# A nanobody against tetracycline repressor protein class D

The starting design is a 119-residue nanobody that sits against tetracycline repressor protein class D, using its three binding loops (CDR1, CDR2 and CDR3) and part of its framework.

Target sequence: MAAKPGGKKQPKPGKLPRPSREPRSEPPLSLERIVATAVELLDTQGIDGLTMRRLADRLGSGVMSLYWHVDNKEDVFDLALDKVLESRAPPEKAKPQGWREEAVYVLEDWRASMLRHPWSASLLPRRALGPNILGRLELLANTLSKAGVADADLNVAIWSLWNHVMGSTITRASFDMSDDDRAAAQQRLTSLSERYPKIERSRLLLDNDWDGTFRKGLDYLLDGLAPIR

Starting nanobody: DVQLVESGGGLVQAGGSLRLSCAASGFTFSEYVMYWGRQAPGKGREWVSSINPAGDATAYASSVKGRFTISRDNAKNTLYLQMNNLKPEDTALYYCARRIDFRKVEFYWGQGTQVTVSS

Co-folded model of the target and the binder:
């Protein structure tokens, strides 16, 4: 059927035969290899370390061969981010009992994944959500519903818990003071204790139980959400 | 909707040159790999050339390497194919393409523009 003058015709989908590539290694180029290698580059060199050229070099391929598997660099970031956020099932003998233990497990597993891959906390707020990330959010929503959180409140509840995971992860990943630096900072605070007696007594700058702080903060949020029923 | 409109085809004698254009709309052109493909009479579709989003990396089928040059102008959302030293076996319907999704083998493409090379 011929298109009318001045009209636009939607292109029809179809196949275009893939260009041949000379193999460079035993494992063929695949989306899985591309994503695994991208995660390695991100883990070792940070966000700025991931370029299509470096990725191609590590894979032993030409840059255009990568583009048969992805449309752009942003796809690689999205795939790498979703890959590292794949949830882990609890061991059978540590399986959560009830909604509260489920919520703690889901959110601690999420945090642990992001701490293993510190770049993920910087990227996640700015990226499209892949199936692994959406799966975590849906599981969390189901857990909150078991707790009695009404559907109308799920948006706020999920974002509150999201913010707790993200904020704690970013803070932990950015914190690089040595024990000596923290002790010196606390000594300065002690010299100012007349102005700041509460935070001096709290040992805010010395006691860095990041895991305990995350868990207690999570308990505060879950306590607040459960009475809302 | 994705729209791809090719132009610049025609009849040319062997050894001649043509420049094809592809006007793109309905997507952020500068973020995608763009492709040229062709379909000769009685044959299946054949990949000809591709270019990365920035326009600084290209690839060509062996049958056209050294004779064809792919380029893009991201400010004008336009893809080009400069075809030099044309041969009768280059006679085909030429179309530009964009992959639907990197997970798919399927492409959007335009209606095509006919190139006919006489001997």
């Amino acid at each position: 059927m011929a298109a009318k003058p001045g009209g636009k015709k939607q292109p029809k989908p179809g196949k275009l035969p893939r260009p041949s590539r000379e193999p460079r290694s035993e494992p063929p180029l695949s989306l899985e290899r591309i994503v695994a290698t991208a995660v390695e580059l991100l883990d070792t060199q940070g966000i700025d370390g991931l370029t299509m050229r470096r990725l191609a070099d590590r894979l032993g391929s030409g840059v255009m061969s990568l583009y048969w598997h992805v449309d752009n660099k942003e796809d690689v970031f999205d795939l790498a981010l979703d890959k590292v956020l794949e949830s882990r099932a609890p061991p059978e003998k540590a399986k959560p009992q009830g909604w509260r233990e489920e919520a703690v497990y889901v959110l601690e597993d999420w945090r642990a994944s992001m701490l293993r891959h510190p770049w993920s906390a910087s990227l996640l707020p700015r990226r499209a959500l892949g199936p692994n990330i959406l799966g975590r959010l849906e599981l969390l929503a189901n857990t909150l519903s078991k707790a009695g959180v009404a559907d109308a409140d799920l948006n706020v509840a999920i974002w509150s818990l999201w913010n707790h995971v993200m904020g704690s992860t970013i803070t932990r990943a950015s914190f690089d003071m040595s024990d000596d630096d923290r002790a010196a900072a606390q000594q300065r605070l002690t010299s100012l204790s007349e102005r700041y007696p509460k935070i001096e007594r709290s040992r805010l700058l010395l006691d860095n139980d990041w895991d305990g702080t995350f868990r207690k903060g999570l308990d505060y949020l879950l306590d607040g959400l459960a009475p809302i029923r | 909707d994705v729209q791809l409109v090719e132009s610049g085809g025609g009849l040319v004698q062997a050894g001649g040159s043509l420049r094809l254009s592809c006007a793109a709309s309905g997507f952020t052109f500068s973020e995608y790999v763009m492709y040229w493909g062709r379909q000769a009479p009685g044959k299946g579709r054949e990949w000809v050339s591709s270019i990365n989003p920035a326009g600084d990396a290209t690839a060509y089928a062996s049958s056209v390497k050294g004779r064809f040059t792919i380029s893009r102008d991201n400010a004008k959302n336009t893809l080009y194919l400069q075809m030099n030293n044309l041969k009768p076996e280059d006679t085909a319907l030429y179309y530009c393409a964009r992959r639907i999704d990197f997970r798919k083998v399927e492409f959007y493409w335009g209606q095509g523009t006919q190139v006919t090379v006489s001997s």

Numbering is sequential along each chain and follows no antibody scheme. The structures and outcomes described here are computed predictions, plausible but untested by experiment.

The binder's CDR1 and CDR2 gather around a helical patch formed by target M64, Y67 and W68. CDR3 reaches toward target D71, D75 and L79, and also runs alongside an extended stretch of the target from P11 to L16.

## Around the target's aromatic patch

Problem: What does Y35W do at the end of the binder's CDR1?

Solution: It is predicted to be very helpful, and it enters the working design. The tyrosine rests against target L16 and W68 and hydrogen bonds to the backbone of target Y67. Tryptophan gives up that bond and lies against all three residues, while binder W109 loses touch with target P13. The broader ring probably fills this hydrophobic patch better.

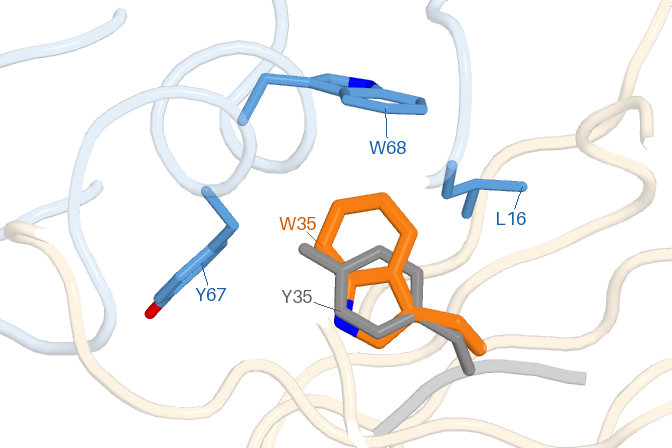
Y35W, with the old side chain in gray, the new one in orange, and target L16, Y67 and W68 in blue. Here and below, any dashes link polar atoms that lie close in one sampled model; the discussion ignores those that don't recur across predictions.

Problem: How does R99K, in CDR3, affect the design?

Solution: The mutation is predicted to be harmless but brings no gain, so arginine stays. Arginine hydrogen bonds to the backbones of target Y67 and W68, presses against W68 and D71, and forms a salt bridge with D71. Lysine keeps only the bond to W68. Among the surrounding changes, a hydrogen bond to target D71 passes from binder F102 to V33. A positive, hydrogen-bonding tip may be enough here.

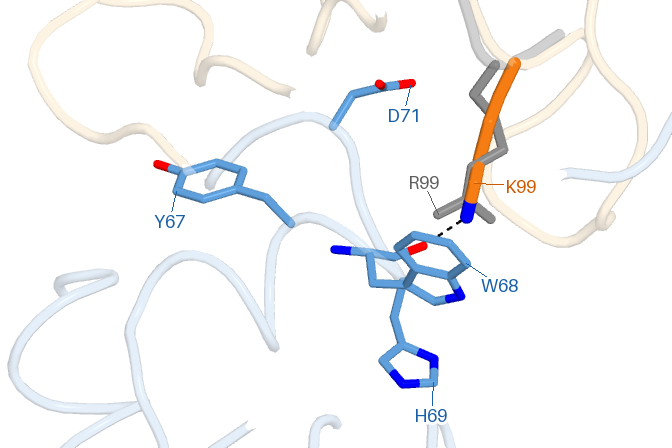
R99K beside target Y67, W68, H69 and D71.

Problem: What follows from S50G in CDR2?

Solution: This is predicted to be harmful, and serine is retained. Both residues only graze target M64, which gains a contact with binder W35 and loses one with N52. These contacts do not explain the result, though glycine may leave the binder's backbone too flexible.

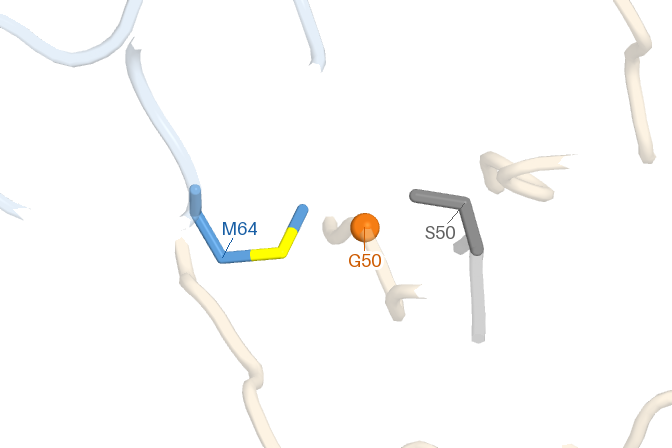
S50G near target M64.

Problem: How does the design respond to R99M in CDR3?

Solution: The change is predicted to be very harmful and is dropped. Arginine ties into the target's backbone at Y67 and W68 and pairs with D71, whereas the methionine variant cannot be placed reliably on the target, so its contacts are unknown. Since lysine is tolerated, the likely cause is the loss of positive charge or of a hydrogen bond donor.

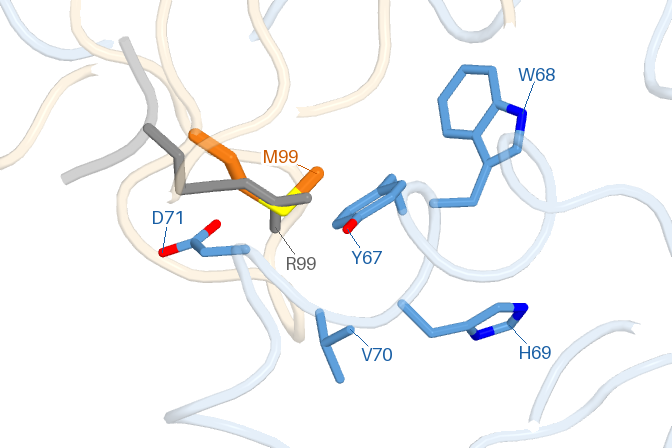
R99M with target Y67, W68, H69, V70 and D71.

## The target's D71 loop and the helix beyond it

Problem: What happens when E31R reverses a charge in CDR1?

Solution: The reversal is predicted to be helpful and is carried forward. In the working design, glutamate only brushes target N72, while arginine makes a backbone hydrogen bond with it. Binder V33 also engages target D71, as F102 loses its bond there, N52 leaves target M64 and R99 stops resting on target W68. A positive residue may suit this acidic region, although it forms no salt bridge.

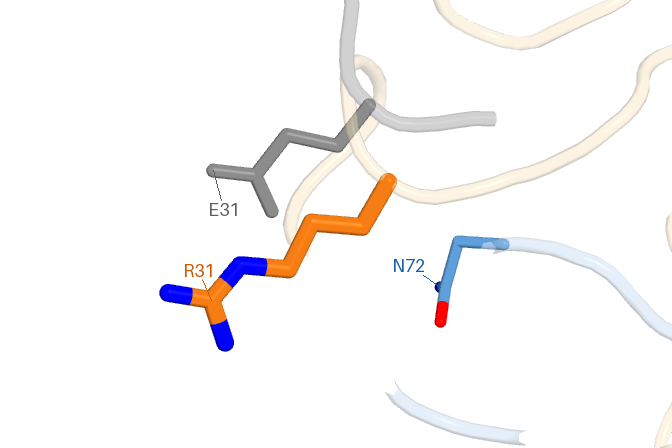
E31R next to target N72.

Problem: What is the effect of F102V, which shrinks a CDR3 side chain?

Solution: Valine is predicted to be helpful and joins the working design. Phenylalanine lies against target D75 and L79, and valine keeps both and adds V70. Binder R99 now touches target V70 too, and R103 reaches target L79 and P131. The smaller side chain seems to let the loop settle closer.

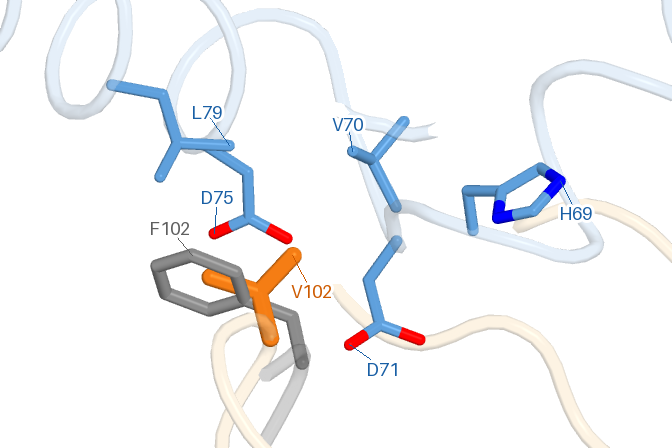
F102V among target H69, V70, D71, D75 and L79.

## Where CDR1 and CDR2 meet the target

Problem: How does N52W, in CDR2, fare?

Solution: It is predicted to be very harmful, so asparagine remains. Asparagine sits against target Y67. Tryptophan touches M64 as well, but the whole binder shifts, and its D1, V2 and A59 part from target Q10, P11 and M64, respectively. The ring probably needs more room than this site offers.

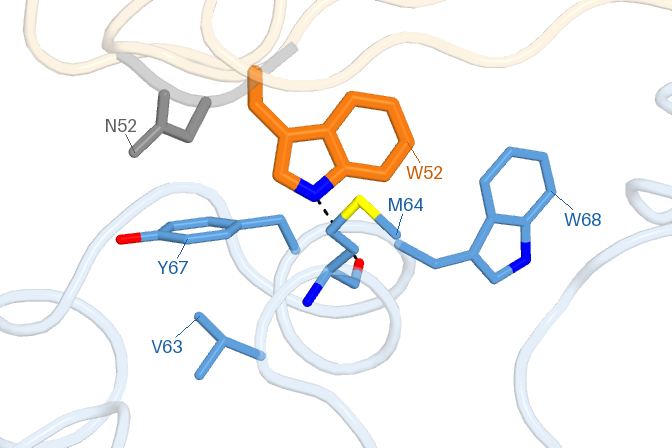
N52W with target V63, M64, Y67 and W68.

Problem: What comes of Y32I in CDR1?

Solution: The swap is predicted to be harmless, with no advantage, and is not kept. Tyrosine and isoleucine both lean on target D71, which suggests that this contact needs neither the ring nor its hydroxyl.

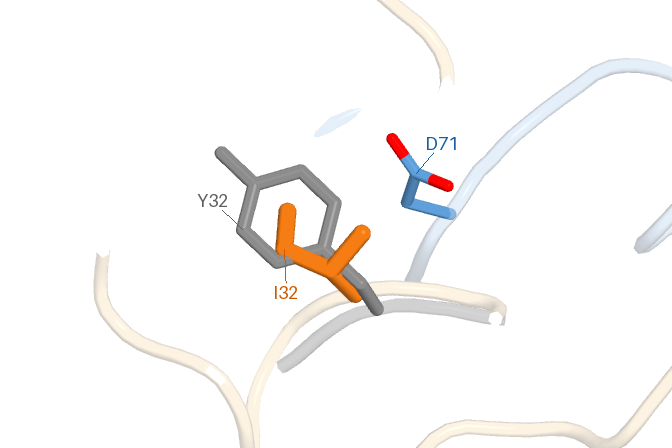
Y32I beside target D71.

Problem: What does I51Q, a polar substitution in CDR2, change?

Solution: Its effect is predicted to be neutral, and isoleucine stays. Either side chain makes only glancing contact with target M64. Binder W47 picks up target L16, without evident benefit.

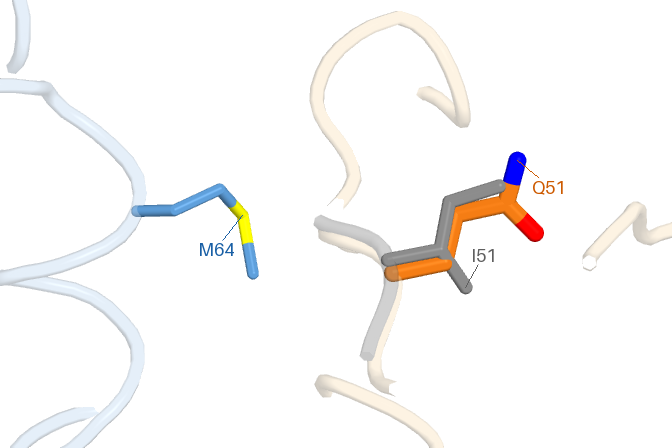
I51Q near target M64.

## Along the target's extended stretch

Problem: How does V105Y, which adds a ring to CDR3, turn out?

Solution: The larger residue is predicted to be harmless but no better, so the working design is unchanged. Valine skims target G14 and K15, whereas tyrosine lies against target R18 and W68. New contacts alone do not guarantee a better design.

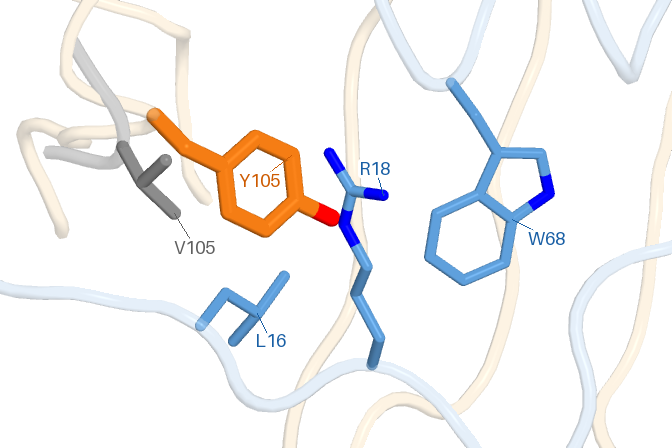
V105Y with target L16, R18 and W68.

Problem: What about Y108I, at the end of CDR3?

Solution: This mutation is predicted to be neutral and is left out. Tyrosine rests on target P11, while isoleucine finds no lasting partner. Binder D1 and V2 also lose their packing with target Q10 and P11, and W109 loses its backbone bond to target K12. This edge of the interface appears to contribute little.

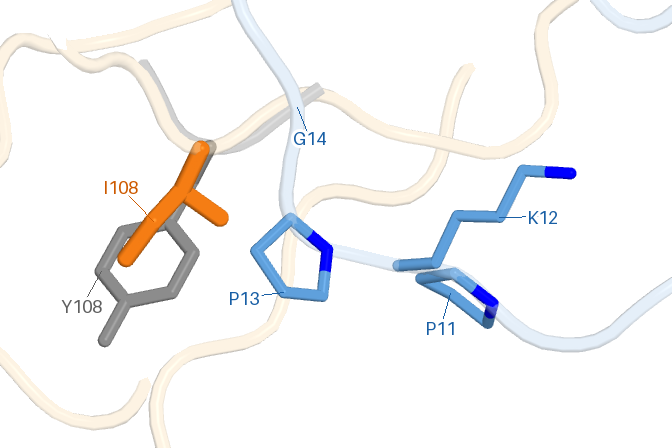
Y108I alongside target P11, K12, P13 and G14.

## From target M64 to D71

Problem: What happens when T58E puts a negative charge in CDR2?

Solution: The charge is predicted to be harmless, though without benefit, and threonine is retained. Both residues scarcely reach target M64, so the position probably lies outside the core. The loss of packing between binder W109 and target G14 has no apparent cost.

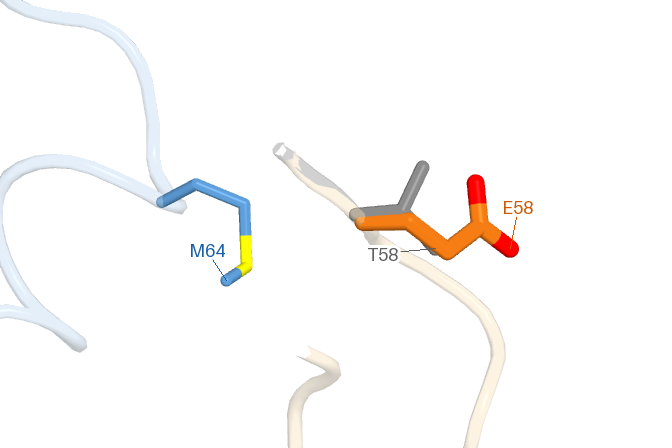
T58E near target M64.

Problem: What does V33I, one extra carbon in CDR1, do?

Solution: It is predicted to be harmful, and valine stays. Both residues fit against target Y67 and D71 and make a backbone hydrogen bond with D71. Binder V2 loses target P11, but that also happens in neutral rounds, so the contacts offer no clear explanation. The space may simply be too tight for isoleucine.

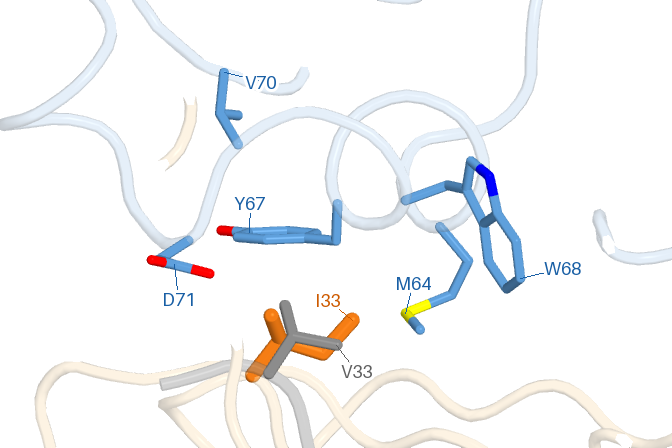
V33I among target M64, Y67, W68, V70 and D71.

## CDR3 against target P13 to L16

Problem: How does the design take I100T in CDR3?

Solution: Threonine is predicted to be harmless, but it adds nothing and is not adopted. Isoleucine touches target P13, while the smaller, more polar threonine has no consistent contact, and binder V2 parts from target P11. The hydrophobic contact at this position seems dispensable.

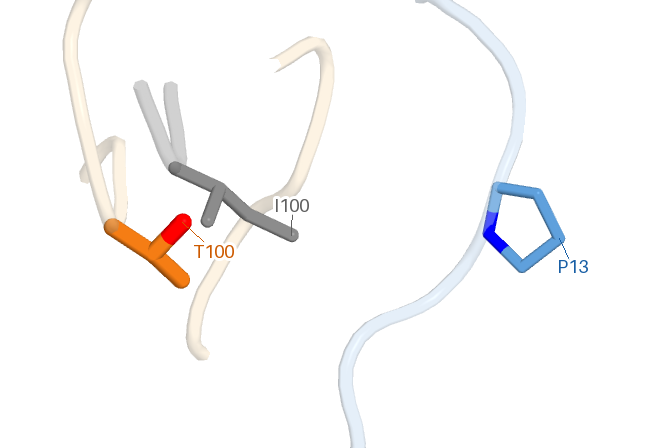
I100T beside target P13.

Problem: What results when F107Y adds a hydroxyl in CDR3?

Solution: The outcome is predicted to be neutral, leaving phenylalanine in place. Both rings lie on target L16, but the tyrosine variant lacks the backbone hydrogen bond to target G14. Binder W109 also loses its bond to target K12, and D1 its packing with target Q10. The ring contact may matter more than this backbone pairing.

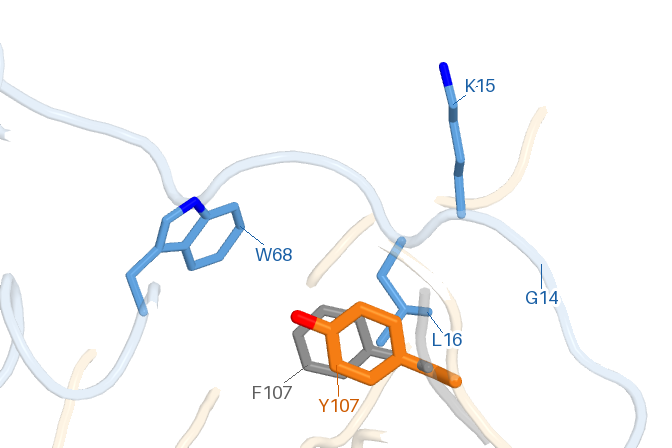
F107Y with target G14, K15, L16 and W68.

## The whole interface

The best design carries Y35W, E31R and F102V. It is predicted to be far better than the start, and its interface is modelled with confidence.

Final nanobody: DVQLVESGGGLVQAGGSLRLSCAASGFTFSRYVMWWGRQAPGKGREWVSSINPAGDATAYASSVKGRFTISRDNAKNTLYLQMNNLKPEDTALYYCARRIDVRKVEFYWGQGTQVTVSS

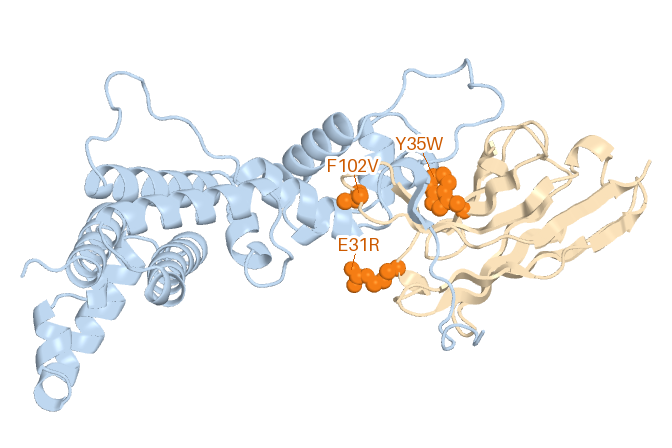
The final complex, with the target in pale blue, the binder in pale orange, and the side chains changed by E31R, Y35W and F102V as orange spheres.

The predictions favor a binder centred on the target's Y67, W68 and D71. Binder position 35 does best with a broad aromatic ring against target L16 and W68. Position 99 appears to need a positive hydrogen bond donor, either arginine or lysine, that reaches the target's backbone. Toward the acidic loop and helix, arginine is preferred to glutamate at binder position 31, and compact valine to phenylalanine at 102. In the final design, the neighbouring R103 forms a salt bridge with target D82.

Binder positions 32, 51, 58, 100, 105, 107 and 108 each tolerate the one mutation tried, without gain. The changes to avoid, according to the predictions, are an uncharged side chain such as methionine at 99, a bulky ring at 52, extra size at 33 and glycine at 50.